# Fitting a minibinder to a gammaproteobacterial ATPase

A protein surface that mixes aromatic rings with charged side chains and exposed backbone poses a chemical problem: a binder must cover the nonpolar parts without depriving the polar ones of partners. This site, on an ATPase from Gammaproteobacteria, is such a surface. A 78-residue minibinder meets it mainly through its second helix and C-terminal loop.

Target sequence: MELMMIDIVDPVRCEIEVPISISEAFKLFTEGFNSWWPSDYTWSQESLESISLASCENGRCTEVGPNGFQVDWGRVLKCHPSEKIIFTWQISPNREPQPNPQKASVVEVNFTMINLKTTIVSLVHSGFEKHGEGALAYRESLNSDYGWPFILNKYLEVAKA

Starting binder: NSSEVREKMIELVEKALDAMDNKGNPREAMYYYHSLLQLFYEDDDDDDDEIIEELIELIREQFEEGGYDNFPPFAPKQ

Predicted starting complex, target first:
């Protein structure tokens, strides 16, 4: 039997320090997702009604927009409050919904206490090769200054407020 | 039921094409199209897949031909 070789695509890694407790950082990231996620980075953009990341295992990552739009962009694989959340990234390189989790990448976010008022938030987005065609360019986009670093800076801005 | 789901998928196709062809509103068409992609995957009725899949590809081709260029969601383009 001949095995097909899949070109591995390097993960994206991004880390920030936020001036809030580990419990607050975790809740802001998950329960507060709608308050910090940049609306320009959604299908609905300025017409966004809500975007959410469920804080429970098997929970849905969902965008709600106009004309009855309600589409999942991921699924929570693991949720350990104040420690980590892992979810699928079910958006294709063409930025279409990818309902098939076998063609999705994975995002893992870890929370580490520095002290009672300061938390390290470490994000790893891996498995881009599962997206298929366009995976490398997609990974480079999310690794760019306007990708995960920009997105997490929006989270930091809310955490400071 | 599967007949009801198939009717919803065809309705989404019709709305997407109407938004694009008659209203000149590719953003509205995108909402129907993305909703259709999710519904199509969630529907396990194999009798519907081939026809609906062809219609999905037709809509995708129209977005490409029209040169509709949205700021990509969940990833930057600058």
């Amino acid at each position: 039997m001949e095995l097909m070789m899949i070109d591995i695509v390097d993960p994206v890694r991004c880390e920030i320090e936020v001036p809030i407790s580990i419990s607050e950082a975790f809740k802001l990231f998950t329960e507060g997702f709608n308050s910090w996620w940049p609306s320009d980075y959604t299908w609905s953009q300025e017409s966004l009604e809500s975007i959410s990341l469920a804080s429970c295992e098997n929970g849905r990552c969902t965008e709600v927009g106009p004309n009855g739009f309600q589409v999942d962009w991921g699924r929570v694989l693991k949720c350990h409050p104040s420690e980590k959340i892992i979810f699928t990234w079910q958006i294709s390189p063409n930025r279409e919904p990818q309902p098939n989790p076998q063609k999705a990448s994975v995002v893992e976010v870890n929370f580490t206490m520095i002290n009672l008022k300061t938390t390290i938030v470490s994000l790893v987005h891996s498995g881009f090769e599962k997206h298929g065609e366009g995976a490398l360019a997609y990974r480079e986009s999310l690794n760019s200054d306007y990708g995960w670093p920009f997105i997490l800076n929006k989270y930091l801005e809310v955490a400071k407020a | 039921n599967s007949s009801e789901v198939r009717e919803k998928m065809i309705e989404l196709v019709e709305k997407a094409l109407d938004a694009m062809d008659n209203k000149g509103n590719p953003r509205e068409a995108m909402y129907y199209y993305h909703s259709l992609l999710q519904l199509f995957y969630e529907d396990d009725d194999d009798d519907d897949d081939e026809i609906i899949e062809e219609l999905i590809e037709l809509i995708r081709e129209q977005f490409e031909e029209g040169g509709y260029d949205n700021f990509p969601p969940f990833a930057p383009k600058q």

All structures and binding effects described here are computed estimates that have not been tested by experiment. Each variant mutates the binder and is compared with the baseline, the best design so far. Its mutations are carried forward only if it becomes the new baseline.

## Helix 2 and the C-terminal loop

Here tyrosine 33 to proline and histidine 34 to leucine are examined. The tyrosine hydrogen-bonds to target Glu96, and the histidine rests against target Trp43, Phe69 and Pro97. Predicted binding is diminished by the pair, and no reliable bound structure emerges. Proline lacks the amide hydrogen that a helix needs, so it is the likelier culprit, although the two mutations are not separated.

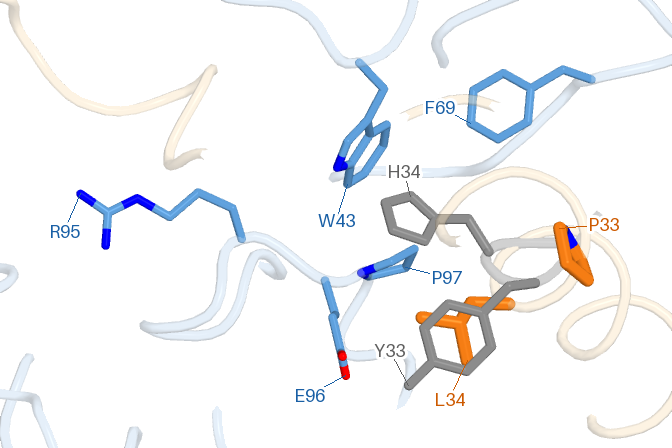
Tyrosine 33 to proline and histidine 34 to leucine are laid onto the baseline pose near target Trp43 and Glu96, with old side chains gray, new ones orange and target residues blue. Each close-up shows one of several predicted models, with close polar atoms joined by dashes; the text counts only contacts that most of the models share.

The next variant combines glutamate 28 to arginine with proline 72 to isoleucine. The glutamate grazes target Asn67, while the proline lies against target Arg95. What this does to modeled binding is reduce it. The binder cannot be placed with confidence, so no contacts are available to explain the loss.

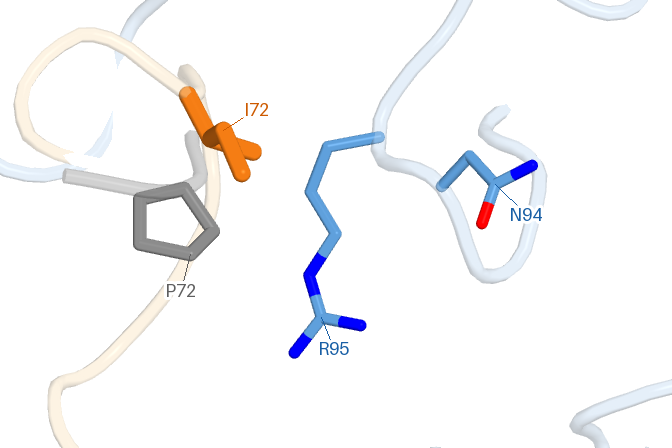
Proline 72 to isoleucine is shown beside target Asn94 and Arg95.

Leucine 37 to aspartate alters a contact with target Glu96, and phenylalanine 74 to leucine replaces a ring lodged among target Trp37, Trp89 and Ile91. Computationally, this variant binds comparably to the baseline. The aspartate only brushes target Pro99, while the new leucine meets target Thr42, Trp43, Trp73 and Ile91. This tryptophan-lined pocket apparently accepts an aliphatic occupant too.

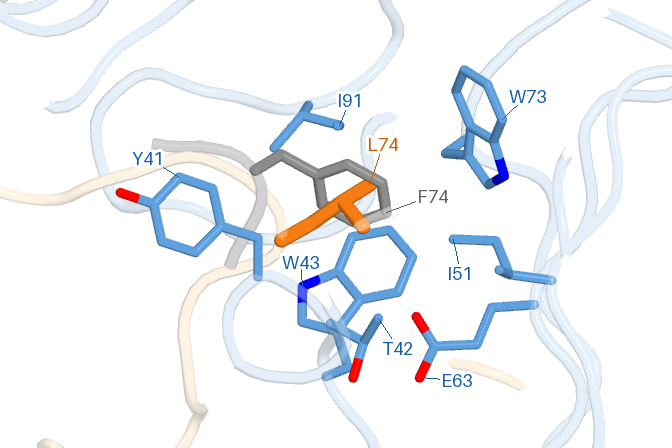
Phenylalanine 74 to leucine is shown among target Trp43, Trp73 and Ile91.

Glutamine 38 to lysine comes with proline 73 to phenylalanine. The glutamine hydrogen-bonds to the backbone of target Gln70 and Asp72; the proline touches target Thr42, Trp43 and Arg95. By the model's reckoning, the variant is a weaker binder, and its position is uncertain. Lysine cannot both donate and accept hydrogen bonds as glutamine does, and the larger ring may crowd the loop.

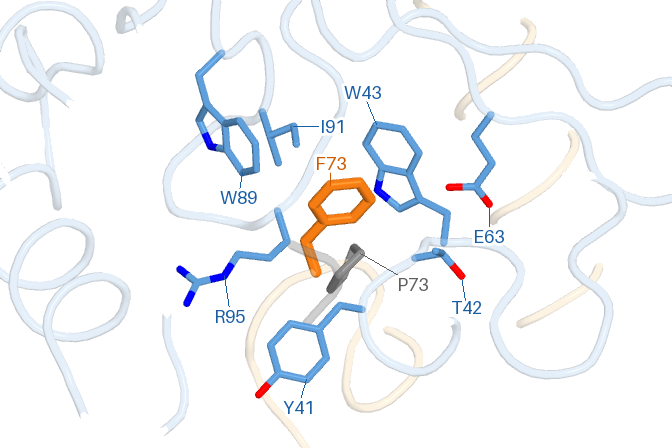
Proline 73 to phenylalanine appears with target Thr42, Trp43 and Arg95.

Arginine 27 to phenylalanine and tyrosine 41 to tryptophan replace the hydrogen-bond partners of target Gln45 and Asn100. Proline 72 to valine and proline 73 to tyrosine, both beside target Arg95, accompany them. In their presence, modeled binding appears diminished. No dependable pose results, leaving lost hydrogen bonds and added bulk as possibilities only.

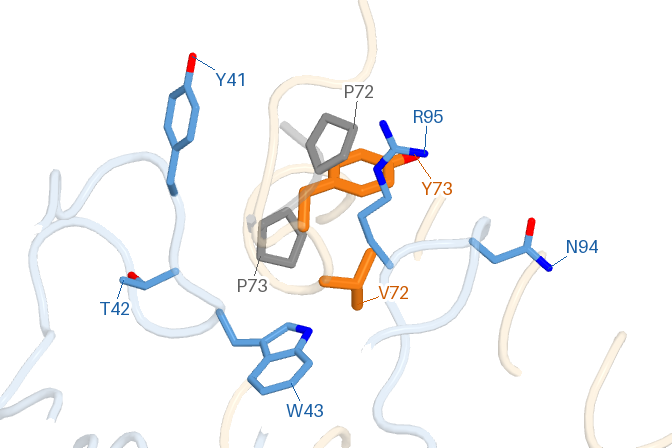
Proline 72 to valine and proline 73 to tyrosine appear near target Trp43 and Arg95.

Another variant joins tyrosine 31 to phenylalanine, leucine 37 to aspartate, phenylalanine 71 to threonine and phenylalanine 74 to tyrosine. Beforehand, binder Tyr31 covers target Ser44, Pro66 and Phe69, position 37 touches target Glu96, position 71 has no lasting partner, and position 74 occupies the pocket. Predicted affinity stays about the same, so the starting design remains the baseline. Binder Tyr74 hydrogen-bonds to target Glu63, and binder Thr71 reaches target Arg95 and Glu96. Binder Tyr33, however, lets go of that same Glu96, so gains and losses may cancel.

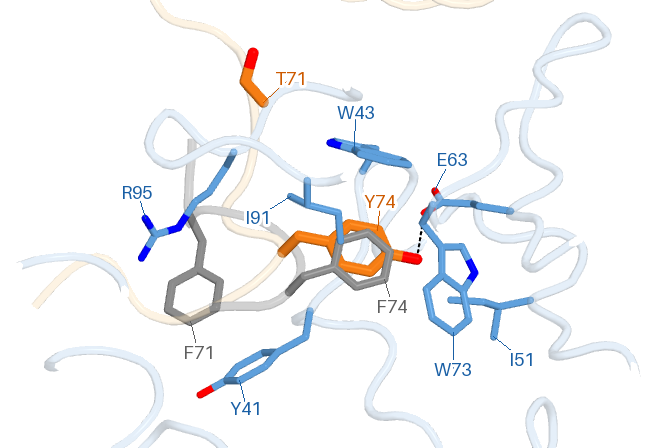
Phenylalanine 74 to tyrosine and phenylalanine 71 to threonine are shown with target Glu63, Trp73 and Arg95.

## The loop beside target Arg95

Here phenylalanine 71 to glutamate and proline 72 to phenylalanine are examined. Of the old residues, only the proline has a steady partner, target Arg95. Predicted binding is enhanced, and this variant becomes the baseline. Both new residues merely skim target Gln45, with the phenylalanine also near target Trp43 and Arg95, so their contacts do not explain the gain. Removing a proline may let the loop settle differently.

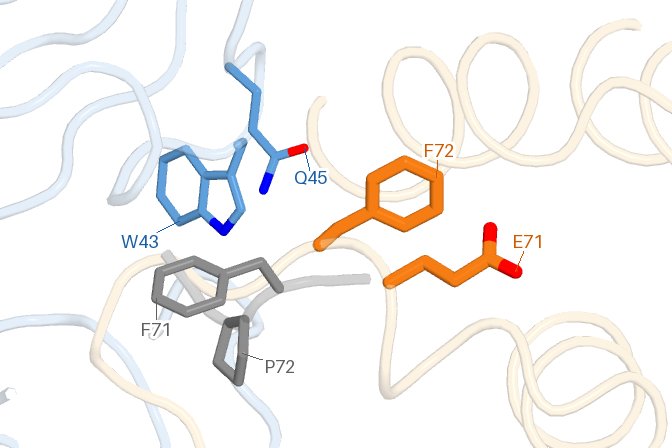
Phenylalanine 71 to glutamate and proline 72 to phenylalanine appear near target Trp43 and Gln45, with the old binder laid onto the new pose.

Asparagine 70 to serine is paired with proline 73 to alanine. In this baseline the asparagine has no stable contact, and the proline only grazes the target around Thr42 and Arg95. What the pair does to predicted binding is improve it, and both mutations enter the baseline.

The serine makes little contact, but the alanine nestles against target Trp43. The binder backbone at positions 71 and 73 now hydrogen-bonds to target Arg95, and binder Phe74 forms a main-chain hydrogen bond with target Tyr41. A plausible reading is that a small, less constrained residue lets the loop present its backbone to the target, though a contribution from serine cannot be excluded.

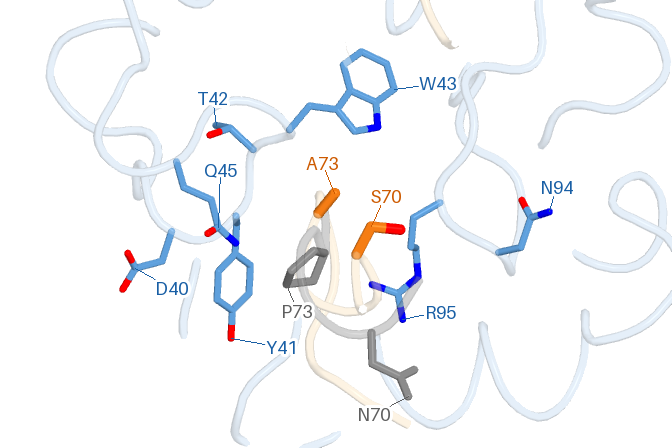
Asparagine 70 to serine and proline 73 to alanine are shown with target Trp43, Asn94 and Arg95.

Phenylalanine 74 to proline and alanine 75 to proline follow. The phenylalanine fills the pocket, while the alanine touches target Tyr138 and Leu142. Computationally, the variant binds unfavorably compared with the baseline. The pose shifts: binder Pro74 lies outside the pocket, by target Ser141 and Leu142, and binder Arg27 loses its polar links to target Ser44, Gln45 and Glu46. New loop contacts with target Arg95 seem insufficient to compensate here.

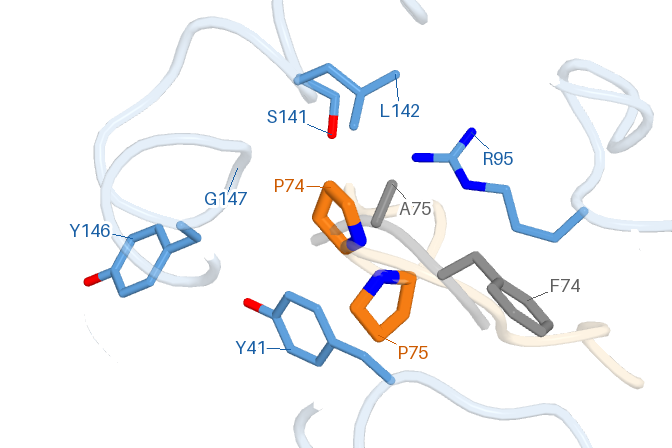
Phenylalanine 74 to proline and alanine 75 to proline appear near target Tyr41, Ser141 and Leu142, with the old binder laid onto the new pose.

## Around target Glu96 and Trp43

Arginine 60 to methionine, in helix 3, replaces the salt-bridge partner of target Glu96. With it, glutamate 71 to proline changes a residue whose backbone bonds to target Arg95. In their presence, modeled binding appears greatly diminished. Methionine finds no steady partner, proline loses the backbone bond, and binder Tyr33 and Leu37 also lose interactions with target Glu96. The salt bridge may help organize this region, but the proline could be equally responsible.

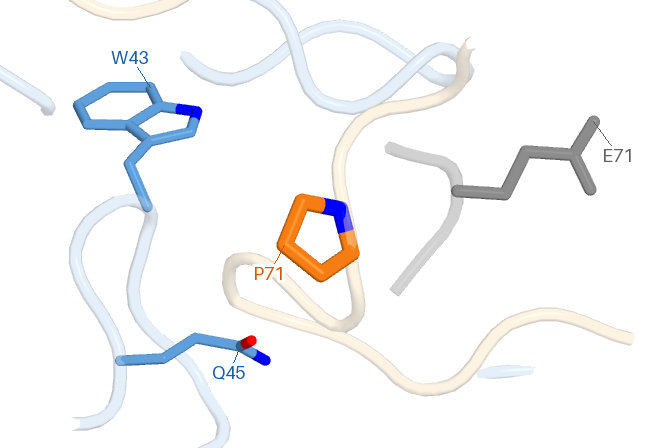
Glutamate 71 to proline appears near target Trp43 and Gln45, with the old binder laid onto the new pose.

Histidine 34 to isoleucine, over target Trp43, Phe69 and Pro97, is combined with phenylalanine 74 to proline in the pocket. Predicted affinity goes down sharply. Isoleucine retains the histidine's partners and adds target Val71. Proline, however, loses target Trp37, Ile51, Trp73 and Trp89, along with the main-chain bond to target Tyr41. These contacts suggest that the damage lies in the loop.

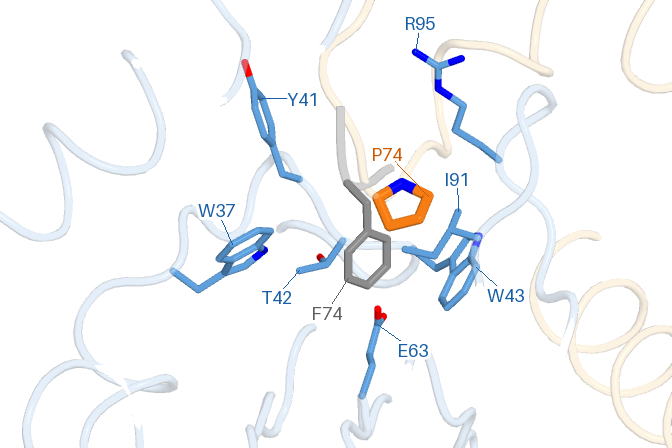
Phenylalanine 74 to proline is shown with target Trp37, Trp43 and Ile91.

Leucine 37 to valine shortens a side chain lying on target Glu96 and Pro97, while alanine 73 to proline restores the original residue beside target Trp43 and Arg95. When the pair is examined, predicted binding is greatly diminished. Valine just reaches target Pro99, and proline exchanges both of the alanine's interactions for contact with target Gln45. This fits the idea that position 73 governs how the loop backbone sits, without isolating it.

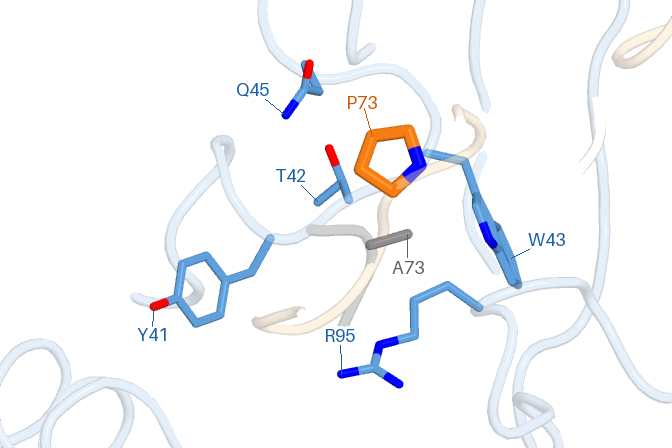
Alanine 73 to proline is shown with target Trp43, Gln45 and Arg95.

## The helix face over target Pro66 and Phe69

Tyrosine 31 to arginine and alanine 73 to arginine replace residues resting on target Pro66 and Phe69 and on target Trp43, respectively. What they do to predicted binding is reduce it severely. No trustworthy pose is found. Long, charged side chains probably suit these largely nonpolar surfaces poorly, since burying a charge costs it its bound water.

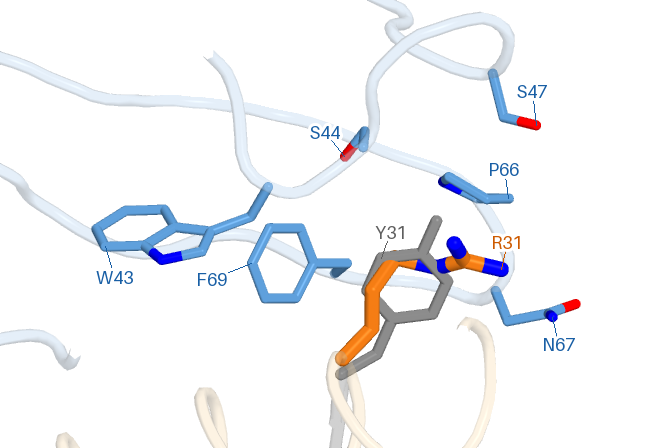
Tyrosine 31 to arginine appears beside target Ser44, Pro66 and Phe69.

Tyrosine 31 to methionine changes the same helix contact, alongside serine 70 to glutamine at the fringe of target Asn94 and Arg95. Computationally, this variant binds less favorably than the baseline. Methionine keeps the tyrosine's partners and glutamine remains peripheral, but binder Met30 loses target Trp43. The contacts explain little, though ordering a flexible methionine may carry a cost.

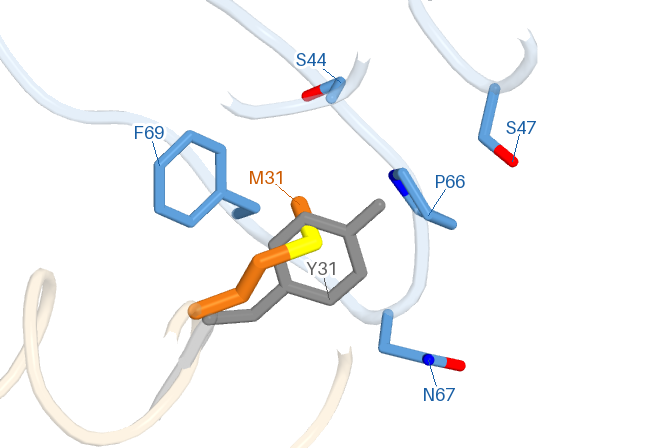
Tyrosine 31 to methionine appears beside target Ser44, Pro66 and Phe69.

Tyrosine 31 to leucine, tyrosine 33 to phenylalanine, histidine 34 to isoleucine and leucine 37 to valine are made together. The old residues span the target from Pro66 and Phe69 to Glu96 and Pro97. By the model's reckoning, the variant is a stronger binder, and it becomes the baseline.

Binder Leu31 adds contact with target Trp43, and binder Ile34 adds target Val71 and Glu96. The phenylalanine still lies against that glutamate, without a hydrogen bond, and the valine retains its predecessor's partners. A more continuous nonpolar face probably fits better, although no single mutation can claim the gain. Binder Ile34 and Val37 each appeared earlier in a much poorer variant containing a loop proline, which shows why a mutation should not be judged from one combination.

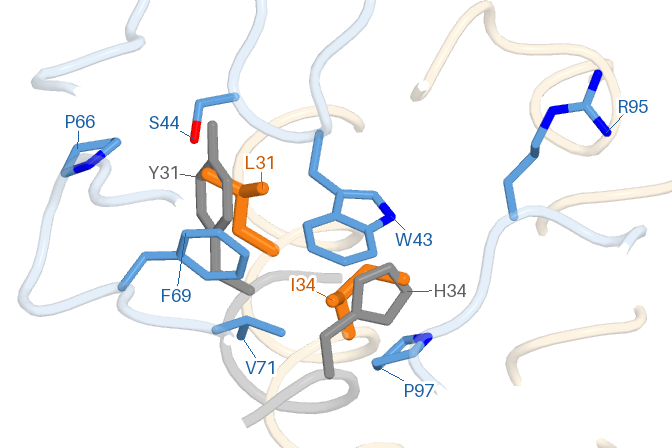
Tyrosine 31 to leucine and histidine 34 to isoleucine are shown with target Trp43, Phe69, Val71 and Pro97.

Leucine 31 to tyrosine restores the ring at the contact with target Pro66 and Phe69, and tyrosine 41 to phenylalanine removes a hydroxyl from the residue on target Pro99. In their presence, modeled binding appears strongly diminished. The binder shifts, taking position 31 to target Arg60 and Gln70 and position 41 to target Asn100, Pro101 and Gln102. Since tyrosine fitted at position 31 before, either the remodeled helix no longer accommodates it or the hydroxyl at position 41 matters.

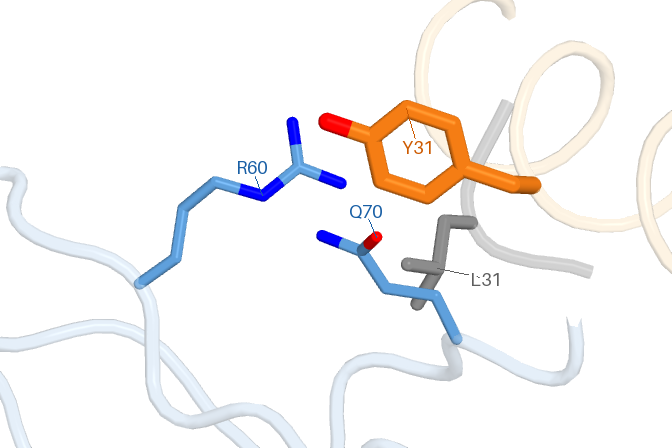
Leucine 31 to tyrosine appears near target Arg60 and Gln70, with the old binder laid onto the new pose.

## The helix face and its flanks

Arginine 27 to glutamate and leucine 31 to methionine are combined with arginine 60 to lysine and glutamate 71 to aspartate. In that order, the old residues touch target Gln45, cover the patch around target Trp43, pair with target Glu96 and graze target Arg95. Predicted affinity goes down. Lysine preserves the salt bridge and the aspartate backbone bonds to target Arg95, but binder Glu27 lies near target Glu46, and methionine misses target Trp43. Charge repulsion and poorer packing are both plausible causes.

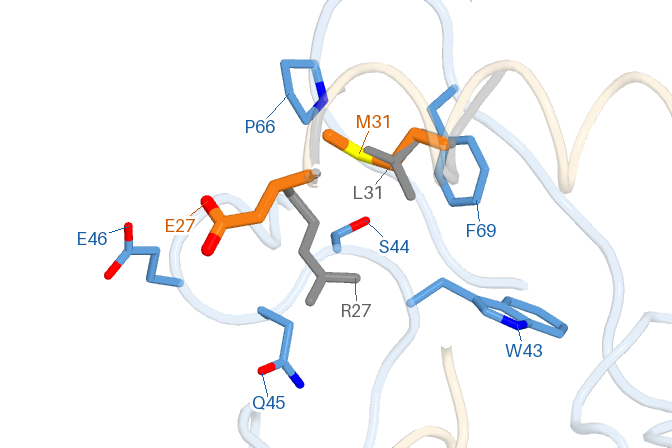
Arginine 27 to glutamate and leucine 31 to methionine are shown with target Trp43, Glu46 and Phe69.

Here glutamate 28 to lysine, leucine 31 to isoleucine, tyrosine 32 to valine and isoleucine 34 to glutamine are examined. Binder positions 28 and 32 scarcely reach target Asn67, whereas 31 and 34 share target Trp43 and Phe69. Predicted binding is greatly diminished. The helix moves, leaving binder Ile31 on target Gln70 and binder Gln34 bonded to the backbone of target Asp72. A polar amide at 34 and altered branching at 31 may each disturb the nonpolar fit.

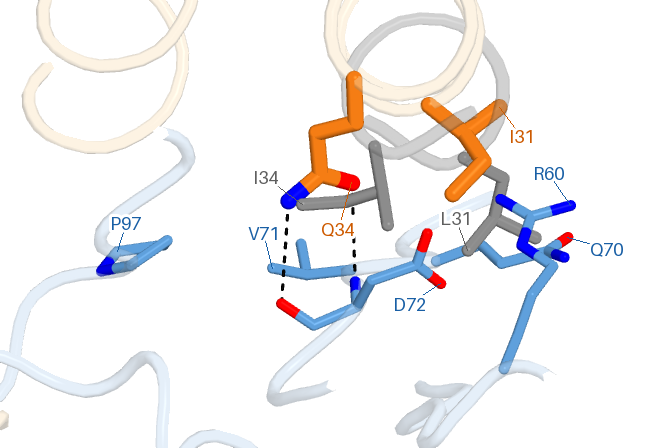
Leucine 31 to isoleucine and isoleucine 34 to glutamine appear near target Gln70, Val71 and Asp72, with the old binder laid onto the new pose.

Glutamate 42 to alanine, beside target Pro99, accompanies phenylalanine 74 to proline, alanine 75 to proline and proline 76 to isoleucine. The old loop residues fill the pocket and cover target Tyr138, Ser141, Leu142 and Tyr146. What this does to predicted binding is essentially nothing, and the baseline stands. Binder Pro74 takes over much of the surface formerly held by binder Pro76, the isoleucine moves to target Asn94 and Arg95, and binder Ser70 hydrogen-bonds to target Trp43 and Arg95. This rearrangement apparently offsets the loss of phenylalanine from the pocket.

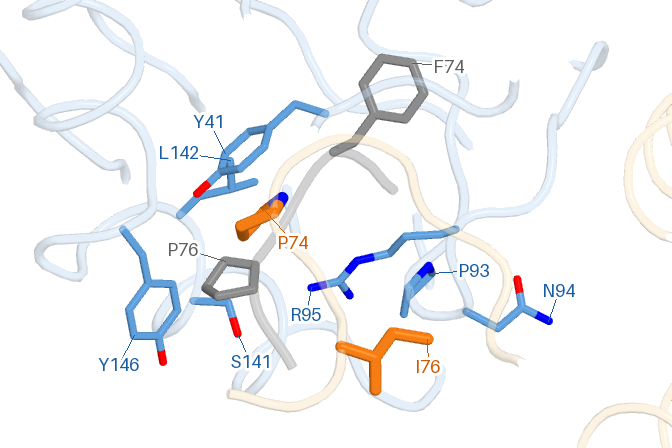
Phenylalanine 74 to proline and proline 76 to isoleucine appear near target Tyr41, Arg95 and Tyr146, with the old binder laid onto the new pose.

## The interface as a whole

The best design carries Leu31, Phe33, Ile34 and Val37 in helix 2, and Ser70, Glu71, Phe72 and Ala73 in the loop. It is predicted to bind far better than the starting design, and its interface is modeled with confidence.

Final binder: NSSEVREKMIELVEKALDAMDNKGNPREAMLYFISLVQLFYEDDDDDDDEIIEELIELIREQFEEGGYDSEFAFAPKQ

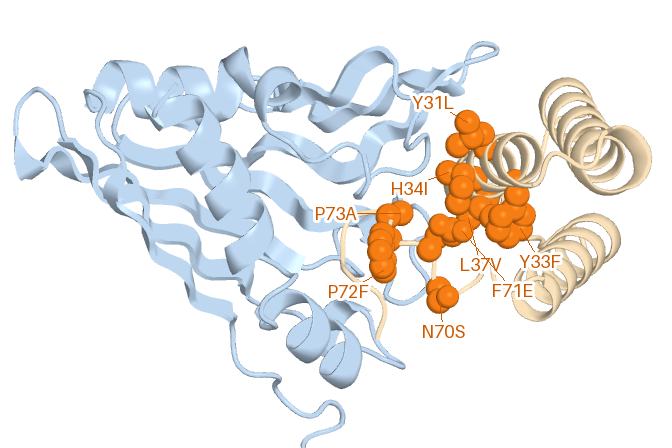
The final complex is shown with the target pale blue, the binder pale orange and the side chains that differ from the start as orange spheres.

On helix 2, the predictions favor a nonpolar face, with binder Leu31 and Ile34 over target Trp43 and Phe69, and binder Phe33 and Val37 beside target Glu96. Polar residues border this face: binder Gln38 bonds to the backbone of target Asp72, a positive side chain at binder position 60 pairs with target Glu96, and binder Arg27 meets target Gln45. Binder Tyr41 rests on target Pro99.

In the loop, they favor a small residue at position 73 and a backbone able to hydrogen-bond to target Arg95 and Tyr41. A large hydrophobic side chain at position 74 suits the tryptophan-lined pocket, with leucine and tyrosine apparently tolerated in place of phenylalanine. Binder Ala75 and Pro76 extend the contact toward target Tyr138 and Tyr146.

Because the mutations come in groups, the cautions are inferences. The predictions disfavor proline within helix 2, arginine or methionine at binder position 31, glutamine at 34, a negative charge at 27, loss of the positive charge at 60, and bulky residues at 73. Proline at 71, 73 or 74 is also risky, although at 74 it appears tolerable when the rest of the loop finds compensating contacts.